Mutating a minibinder against shikimate kinase

Target, shikimate kinase: MRAIYITGYMGAGKTTIGKALSKELGIDVIDTDQKIEEKQGRVIRDIFAKEGERSFRQYESEMLCSLPTKDVIITTGGGIVERIENREWMKENGTVVYLYCDPYVIADRLHEDITRPLFQKENVEAFVAKFEERRAFYEEAVIQIDTTNKSIQEVTEEILRRINS

Starting binder, 67 residues: RRPMTEAEEAEFLRLAEAALDALDRNGNDFRNPEVQRRLEAALSFAAKYDSDNIEFFFAILFRVIEQ

Folding the sequences together gives this model.
């Protein structure tokens, strides 16, 4: 089967859903961010701190195009959709599944638990605004799943149904 | 919000690095007062701008939280 690319904003559950799909389909899951760290020999925060976002996007595109395109689930970073070459690669080589979660719901979950100082009103507005800038790119995916207030099982079953239809 | 200049991008990366270093030194404890000061400084600086570095900083922070 062709690759399954999981896209979506941070906090949408891509890693968890990718693992659940891997179990159901009996195929491997590969995370692009983890592979970038392995190839670079550095954690992503060190890449960011020394080189910034632009350098990371280049490494991200190179990594994406180097990964297998068959019998694999590929979980991606939230910004992978910003480059047209990445979107075209994923459409040409597999099925793109967009996991939507309401960005205000994502922010509320983090606000309640650990990151309250991070999500003051102005920061929430910026967080949501960046999501809205990317929305059209995410929505190029052939399969779009609203994960808001749904269980892992509900989302996984919906994806499996859409892939088989 | 307007784009950052190159000088403003460099300043933001410096503030972001200080915040990430504080997290590392303090066991990724977001409630630690030093961590809070550094995060507030970086995020307050960024609040008026549009930059891909801001979004990426958020993505890194979420990755730390999810660990």
């Amino acid at each position: 089967m062709r690759a399954i690319y999981i896209t979506g904003y941070m906090g949408a559950g891509k890693t968890t859903i990718g693992k659940a799909l891997s179990k159901e389909l009996g195929i491997d899951v590969i995370d692009t961010d983890q592979k970038i760290e392995e190839k670079q020999g550095r954690v992503i925060r060190d890449i960011f701190a020394k080189e910034g976002e632009r350098s990371f996007r280049q490494y991200e595109s190179e990594m994406l195009c180097s990964l297998p395109t068959k019998d694999v689930i590929i979980t991606t970073g939230g910004g992978i959709v910003e480059r047209i070459e990445n979107r075209e690669w994923m459409k040409e080589n597999g099925t793109v599944v967009y996991l939507y979660c309401d960005p205000y719901v994502i922010a509320d979950r983090l606000h309640e638990d650990i990151t309250r100082p991070l999500f003051q009103k102005e920061n929430v507005e910026a967080f949501v605004a960046k999501f809205e800038e990317r929305r059209a790119f995410y929505e190029e995916a052939v399969i779009q799943i609203d994960t808001t207030n749904k269980s892992i099982q509900e989302v996984t079953e919906e994806i499996l149904r859409r892939i088989n239809s | 919000r307007r784009p950052m200049t190159e000088a403003e991008e460099a300043e933001f990366l410096r503030l972001a690095e200080a915040a990430l270093d504080a997290l590392d030194r303090n066991g990724n404890d977001f409630r630690n007062p030093e961590v809070q000061r550094r995060l507030e400084a970086a995020l307050s600086f960024a609040a008026k701008y549009d930059s891909d570095n801001i979004e990426f900083f958020f993505a890194i922070l979420f990755r730390v939280i999810e660990q």

Every structure and every change in binding described here was predicted by computer, and none was measured.

The first mutant changed binder alanine 16 to methionine and phenylalanine 56 to lysine, and computed binding went down. In the starting design, Ala16 on helix 1 touched target Phe48, while the binder's Phe56 on helix 3 lay among the target's Ile44, Phe48, Glu53 and Phe56. The mutant could not be docked reliably. A charged lysine in that largely nonpolar pocket was a plausible cause, although the larger methionine could also have interfered. The starting design remained the incumbent, the best design so far.

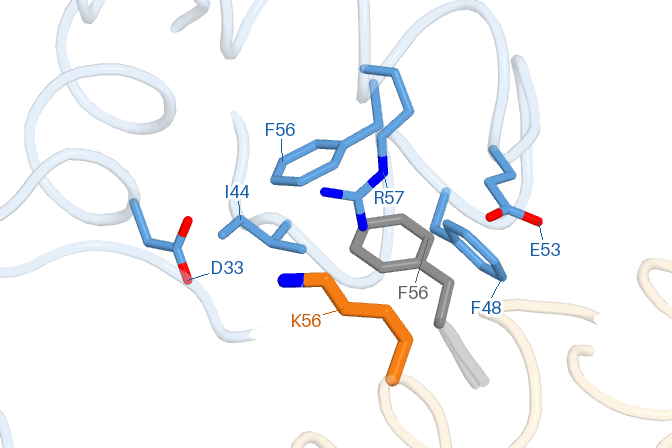
Binder phenylalanine 56 (old side chain, gray) to lysine (new side chain, orange), with target residues in blue, including Ile44, Phe48, Glu53 and Phe56. Throughout, dashed lines are the polar contacts of just the one model drawn; some don't hold up in repeat predictions, and the text doesn't count them.

Changing glutamate 17 to methionine and asparagine 53 to tyrosine left predicted binding essentially unchanged. Met17 on helix 1 still touched target Ala49 but could not form a salt bridge to Lys50. Tyr53 on helix 3 stayed against target Phe48 and gave up a hydrogen bond to the backbone of Glu53. Either these polar links were worth little or the larger nonpolar surfaces compensated. Neither mutation was kept.

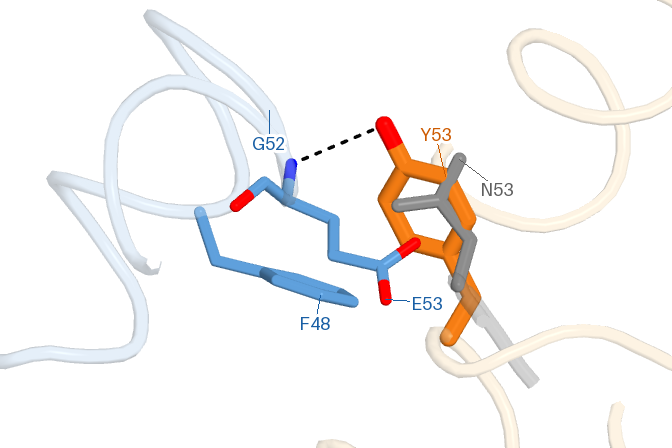
Binder asparagine 53 to tyrosine, beside target Phe48, Gly52 and Glu53.

Isoleucine 60 to valine, on helix 3, brought no appreciable predicted gain or loss. Valine is one carbon shorter but similarly branched, and it still reached target Arg45 and Phe48, so the extra carbon appeared dispensable. The incumbent stayed in place.

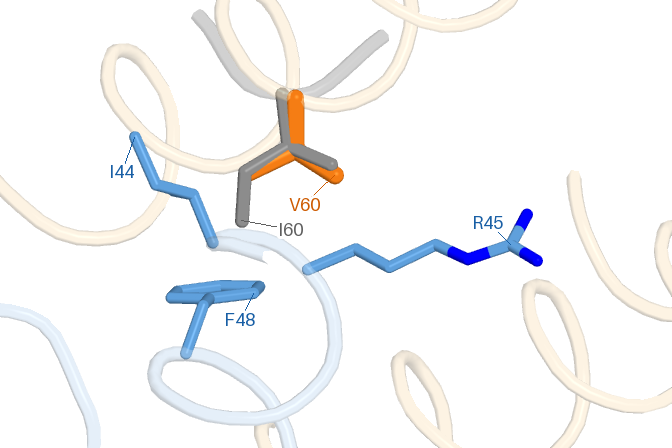
Binder isoleucine 60 to valine, near target Ile44, Arg45 and Phe48.

Phenylalanine 30 to methionine, isoleucine 60 to phenylalanine and glutamate 66 to aspartate were together computed to be unfavorable. Phe30, in a binder loop, had rested on target Ile114 and Leu118, and Glu66 on helix 3 had only grazed target Gly11. The model found no dependable placement for this mutant. A rigid ring at position 60 might have crowded target Arg45 and Phe48, but no single mutation could be blamed, and all were discarded.

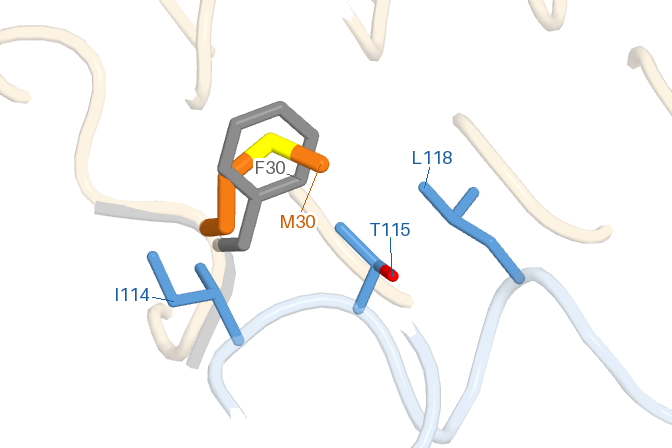
Binder phenylalanine 30 to methionine, with the mutant overlaid on the earlier design's pose, near target Ile114, Thr115 and Leu118.

Predicted affinity held steady with leucine 43 to tyrosine, phenylalanine 58 to methionine and isoleucine 60 to glutamine. Tyr43 on helix 2 kept target Leu118 and exchanged Asn123 for Phe119. On helix 3, the flexible Met58 reached target Phe119 and Phe127 as well as Met10, while polar Gln60 left Arg45 and Phe48 for Ile44. Gains and losses may have cancelled, and the mutant was set aside.

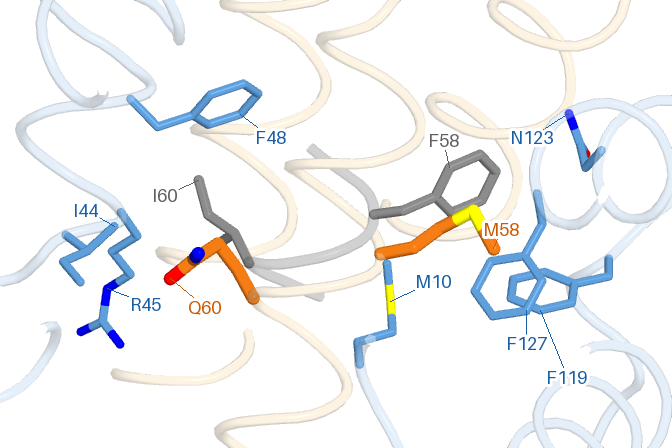
Binder phenylalanine 58 to methionine and isoleucine 60 to glutamine, with target Met10, Ile44, Arg45, Phe48, Phe119 and Phe127.

Shortening isoleucine 65 to alanine made little difference to computed binding. Near the end of helix 3, the isoleucine had leaned on target Leu110 and Thr115, whereas alanine touched Ile114. Binder Phe62 also lost contact with target Phe127. The starting design evidently tolerated a small residue here, but isoleucine was retained.

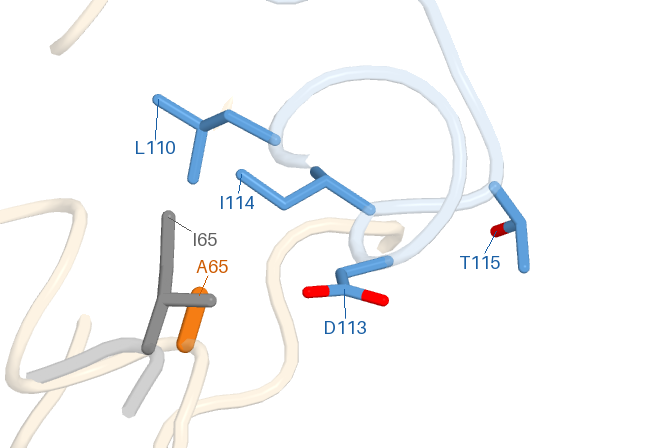
Binder isoleucine 65 to alanine, near target Leu110, Asp113, Ile114 and Thr115.

The next mutant combined leucine 39 to valine, phenylalanine 57 to leucine and arginine 63 to lysine, with a neutral predicted result. Val39 on helix 2 scarcely reached target Leu118. On helix 3, Leu57 lost target Phe48 and Lys63 lost the salt bridge to Asp33. Target Arg57 meanwhile switched its salt bridge from binder Glu55 to Asp52, and binder Ile54 met target Ala126. These adjustments may have offset the losses, and the incumbent was unchanged.

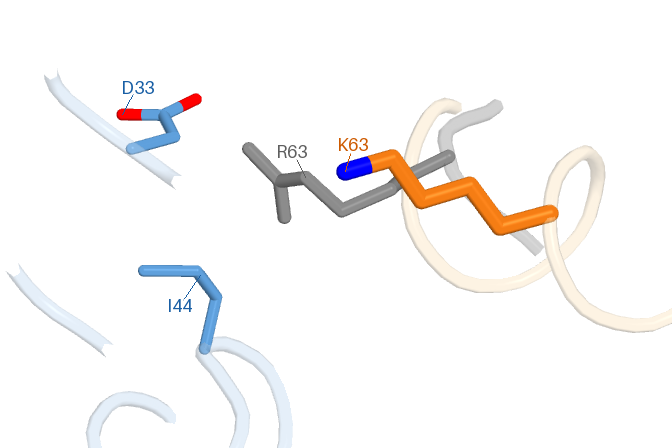
Binder arginine 63 to lysine, with target Asp33 and Ile44.

Glutamate 17 to lysine with alanine 47 to phenylalanine gave a predicted gain. Lys17 kept target Ala49, though the charge reversal ended the salt bridge to Lys50. Ala47 on helix 2 had made no lasting contact, and the new ring extended to target Phe119 and Asn123. Binder Arg1 also gained a hydrogen bond to that asparagine, and binder Phe62 reached target Arg109. Added packing was a plausible explanation, but neither mutation was tested alone. Both passed into the new incumbent.

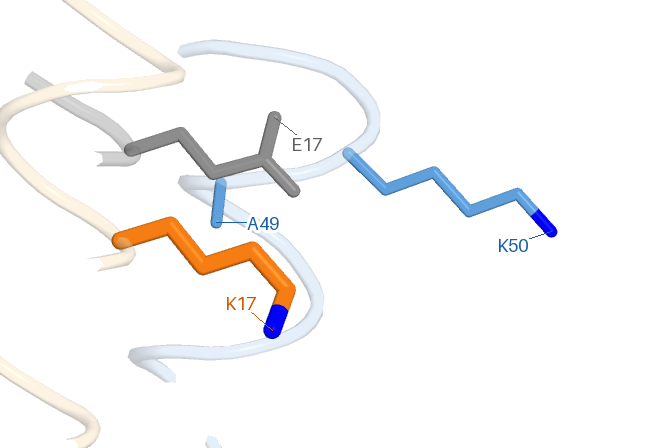
Binder glutamate 17 to lysine, beside target Ala49 and Lys50.

When leucine 43 was changed to phenylalanine and phenylalanine 47 back to alanine, predicted binding stayed about level. Ala47 made only glancing contact with target Glu122 and Asn123, but Phe43 packed against Leu118 and Asn123, where the leucine had touched Thr115. A ring one turn earlier on helix 2 may have substituted for the one removed, or Phe47 may have mattered less than its contacts suggested. The incumbent kept Leu43 and Phe47.

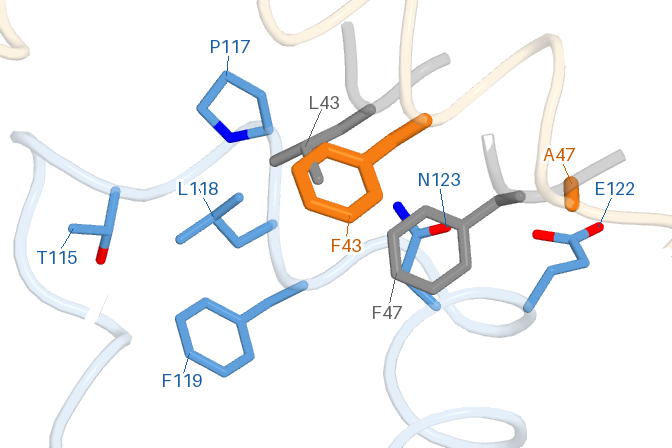
Binder leucine 43 to phenylalanine and phenylalanine 47 to alanine, with target Thr115, Leu118, Phe119, Glu122 and Asn123.

Predicted affinity fell with arginine 1 to tyrosine, glutamate 55 to phenylalanine and phenylalanine 62 to leucine. At the binder's N terminus, Tyr1 lost the polar links to target Glu122 and Asn123. On helix 3, Phe55 could not pair with target Arg134 and lay against Ala126, Phe127 and Lys130 instead. Leu62 kept target Met10 and Leu110 but no longer reached Gly11, Ile106 or Arg109. Any of these losses could have contributed, and the mutant was dropped.

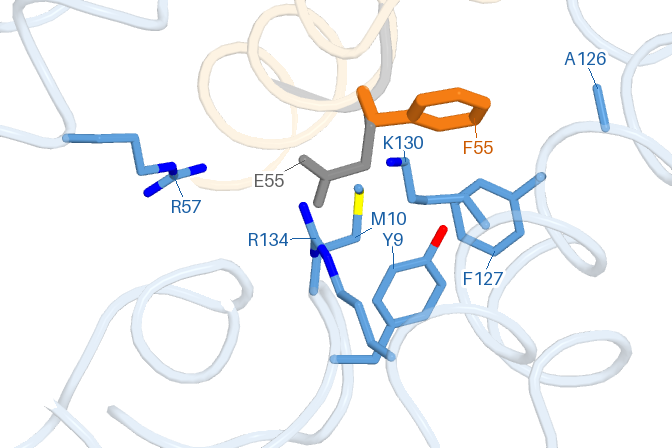
Binder glutamate 55 to phenylalanine, among target Tyr9, Met10, Ala126, Phe127, Lys130 and Arg134.

Phenylalanine 58 to leucine, on its own, improved predicted binding. The leucine kept target Met10, Phe119 and Phe127 and gave up Leu110. On helix 2, binder Gln36 now packed against target Thr115, and binder Phe47 against Ala126. A smaller hydrophobic side chain may have let the neighboring surfaces settle together more comfortably. Methionine had brought no net gain here, but its companion mutations obscured the comparison. Leu58 joined the incumbent.

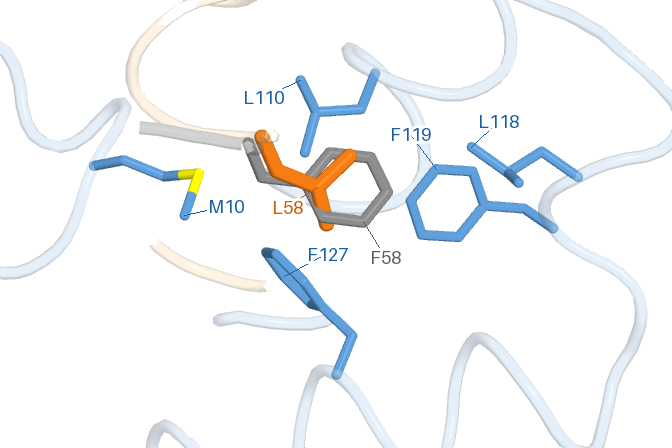
Binder phenylalanine 58 to leucine, with target Met10, Leu110, Leu118, Phe119 and Phe127.

Computed binding hardly moved for alanine 59 to serine. Both small residues on helix 3 lay against target Met10, and the hydroxyl found no hydrogen bond partner on the target. A new contact between binder Glu40 and target Leu118 brought no evident benefit, so alanine stayed.

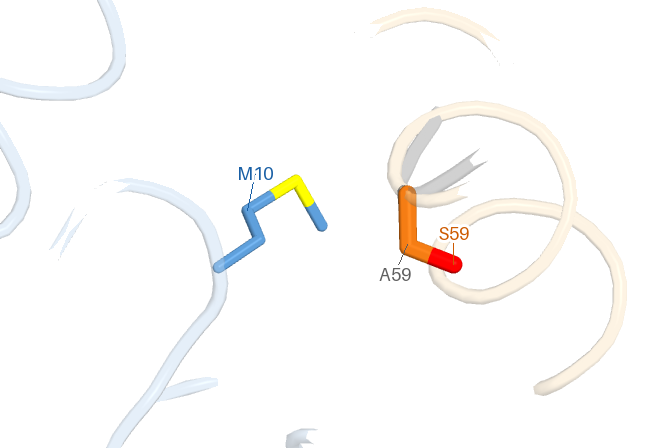
Binder alanine 59 to serine, against target Met10.

A predicted loss followed from glutamate 9 to tyrosine, glutamine 36 to tyrosine and serine 51 to glutamine. Tyr9 on binder helix 1 gained contact with target Gly52 and a hydrogen bond to the Glu53 backbone, and Gln51, in a binder loop, reached target Ala126. However, Tyr36 traded hydrogen bonds to target Thr115 and the Ile114 backbone for packing on Leu118. The salt bridge from binder Asp50 to target Lys130 also disappeared. The lost polar pairs may have outweighed the additions, and nothing was carried forward.

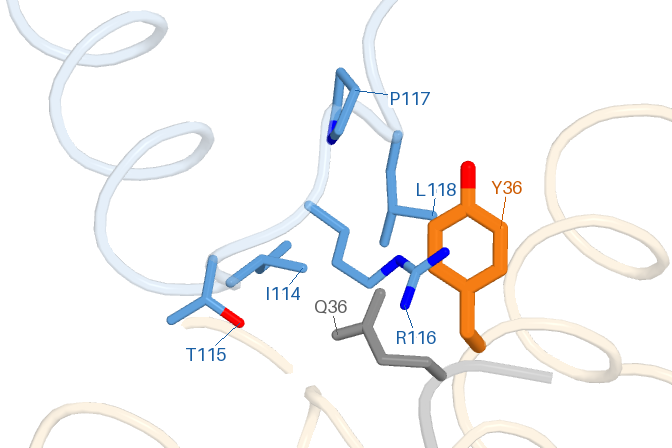
Binder glutamine 36 to tyrosine, near target Ile114, Thr115, Pro117 and Leu118.

Aspartate 24 to glutamate, glutamate 55 to aspartate and arginine 63 to glutamate were jointly computed to be favorable. The longer Glu24 on helix 1 kept its salt bridge to target Arg45 and added packing against it. The shorter Asp55 preserved the hydrogen bond to target Tyr9 and the salt bridge to Arg134, while its packing moved to Lys130. Glu63 made no persistent contact, whereas the arginine had paired with target Glu37 in the incumbent. Adjusting the reach of the acids at 24 and 55 may have helped, though the credit could not be divided. This mutant became the incumbent.

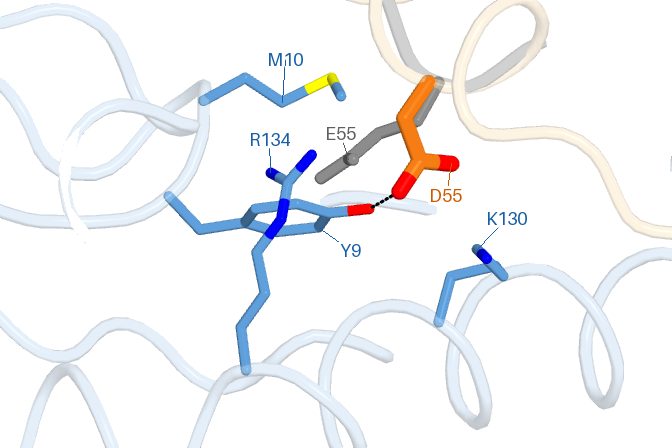
Binder glutamate 55 to aspartate, with target Tyr9, Met10, Lys130 and Arg134.

Computed binding went down sharply with glutamine 36 to leucine, leucine 39 to serine and aspartate 55 to tyrosine. Leu36 could not make the glutamine's hydrogen bonds to target Ile114 and Thr115, although Ser39 did touch Leu118. Tyr55 abandoned target Tyr9 and Arg134 and hydrogen bonded to the Ala126 backbone. Binder Asp50 again lost target Lys130. As with phenylalanine, an aromatic at 55 accompanied a predicted loss, suggesting that this basic patch preferred an acid. The mutant was rejected.

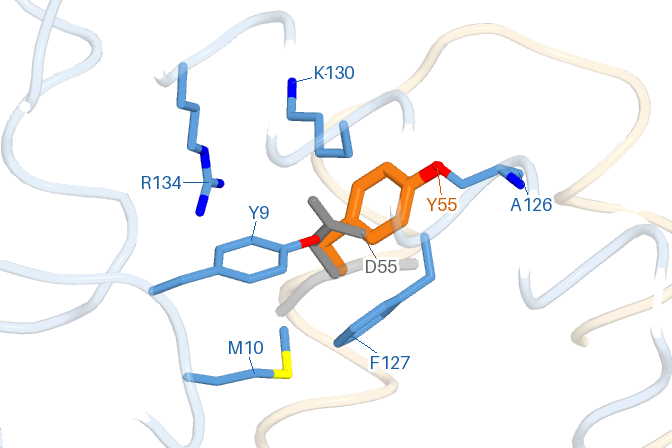
Binder aspartate 55 to tyrosine, among target Tyr9, Ala126, Lys130 and Arg134.

Leucine 39 to phenylalanine with isoleucine 65 to alanine greatly reduced predicted binding. Phe39 pressed against target Leu118, which the leucine had only brushed, and Ala65 lost Asp113 and Ile114. The whole binder shifted, separating its Lys17, Glu24 and Asn53 from target Ala49, Arg45 and Phe48, respectively. Since Ala65 alone had been tolerated, the bulky ring was the likelier culprit, although that earlier test used a different background. Neither mutation was adopted.

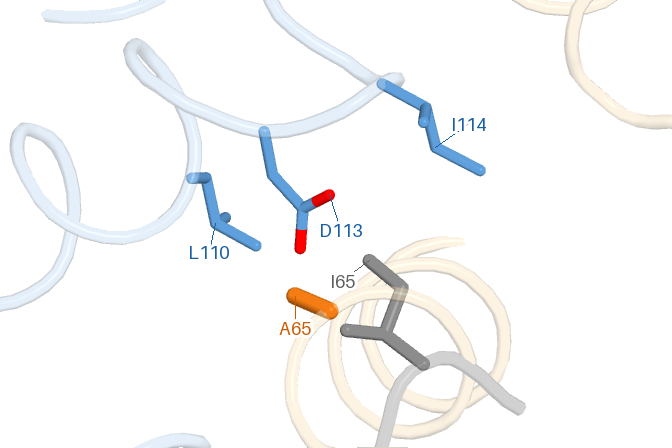
Binder isoleucine 65 to alanine, beside target Leu110, Asp113 and Ile114.

With phenylalanine 30 to leucine and aspartate 52 to asparagine, predicted affinity rose. Leu30 only skimmed target Asp113 and Ile114, where the ring had packed on Ile114. At the start of helix 3, Asp52 had paired with target Lys130 but also sat near the negative Glu53, Glu82 and Glu133. Neutral Asn52 held Lys130 through a hydrogen bond and still packed on Glu53. Relief of charge repulsion was the most natural explanation, though Leu30 may have contributed. Both mutations entered the incumbent.

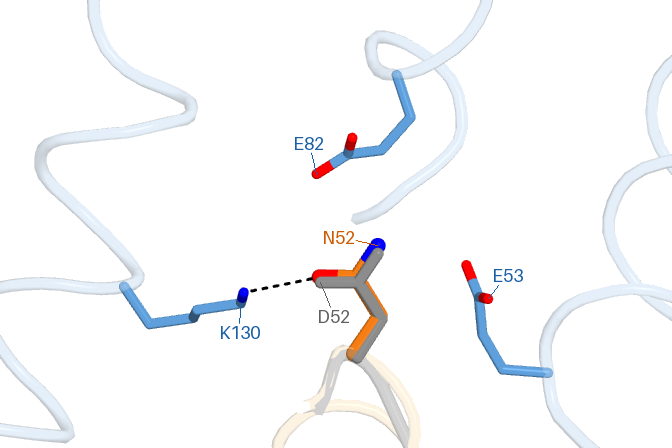
Binder aspartate 52 to asparagine, with target Glu53, Glu82 and Lys130.

Leucine 43 to threonine was computed to be unfavorable. The leucine had no stable target contact in this incumbent, and threonine actually gained one with Leu118, while binder Arg1 lost its hydrogen bond to target Asn123. The contacts did not clearly explain the result. Because tyrosine and phenylalanine had been tolerated in combinations, a small, polar, beta-branched residue may have supported helix 2 less well than large hydrophobic ones. Leucine was kept.

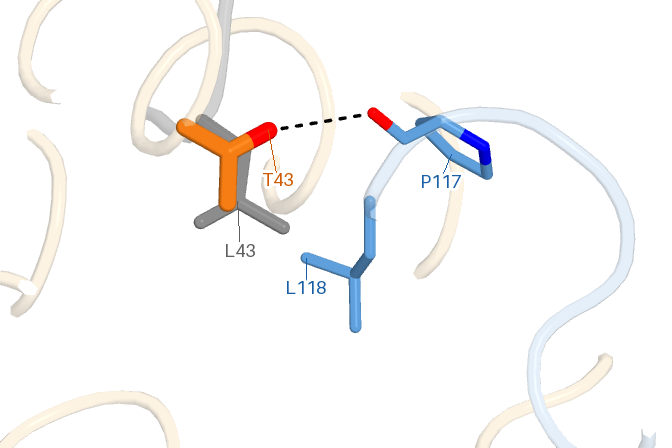
Binder leucine 43 to threonine, near target Pro117 and Leu118.

The best design overall was therefore the incumbent carrying Lys17, Glu24, Leu30, Phe47, Asn52, Asp55, Leu58 and Glu63. Its predicted binding was far better than that of the starting design, and its interface was modelled with confidence.

Final binder: RRPMTEAEEAEFLRLAKAALDALERNGNDLRNPEVQRRLEAALSFAFKYDSNNIDFFLAILFEVIEQ

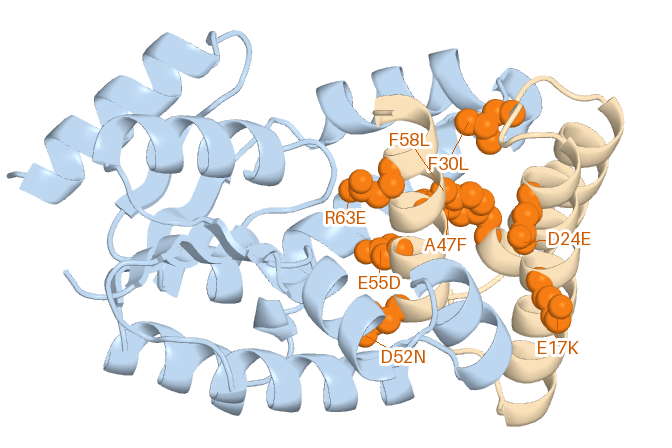
The whole final complex, with the target in pale blue, the binder in pale orange and the side chains that differ from the start as orange spheres.

Against this target, the predictions favored an interface carried mainly by helix 3, with hydrophobic side chains on two patches. On one, binder Phe56, Phe57 and Ile60 gathered around target Phe48, supported by Leu13 from helix 1. On the other, binder Leu58, Ala59 and Phe62 surrounded target Met10, with Phe62 and Ile65 extending to Leu110. Position 58 did better with leucine than phenylalanine, position 59 accepted either small residue tried, and the rings at 56 and 62 were replaced only in mutants with predicted losses. Helix 2 added Gln36 against target Thr115 and Phe47 against Asn123.

Among polar positions, the predictions favored an acid at binder 55 facing target Tyr9 and Arg134, and a neutral amide at 52, where target Lys130 lay among glutamates. They argued against aromatics at 55, lysine at 56, phenylalanine at 39 or 60, and giving up the glutamine at 36, though all of these were seen only in combined mutants. Threonine at 43 was disfavored on its own, so the predictions supported keeping a large hydrophobic residue there even when it made no steady contact with the target.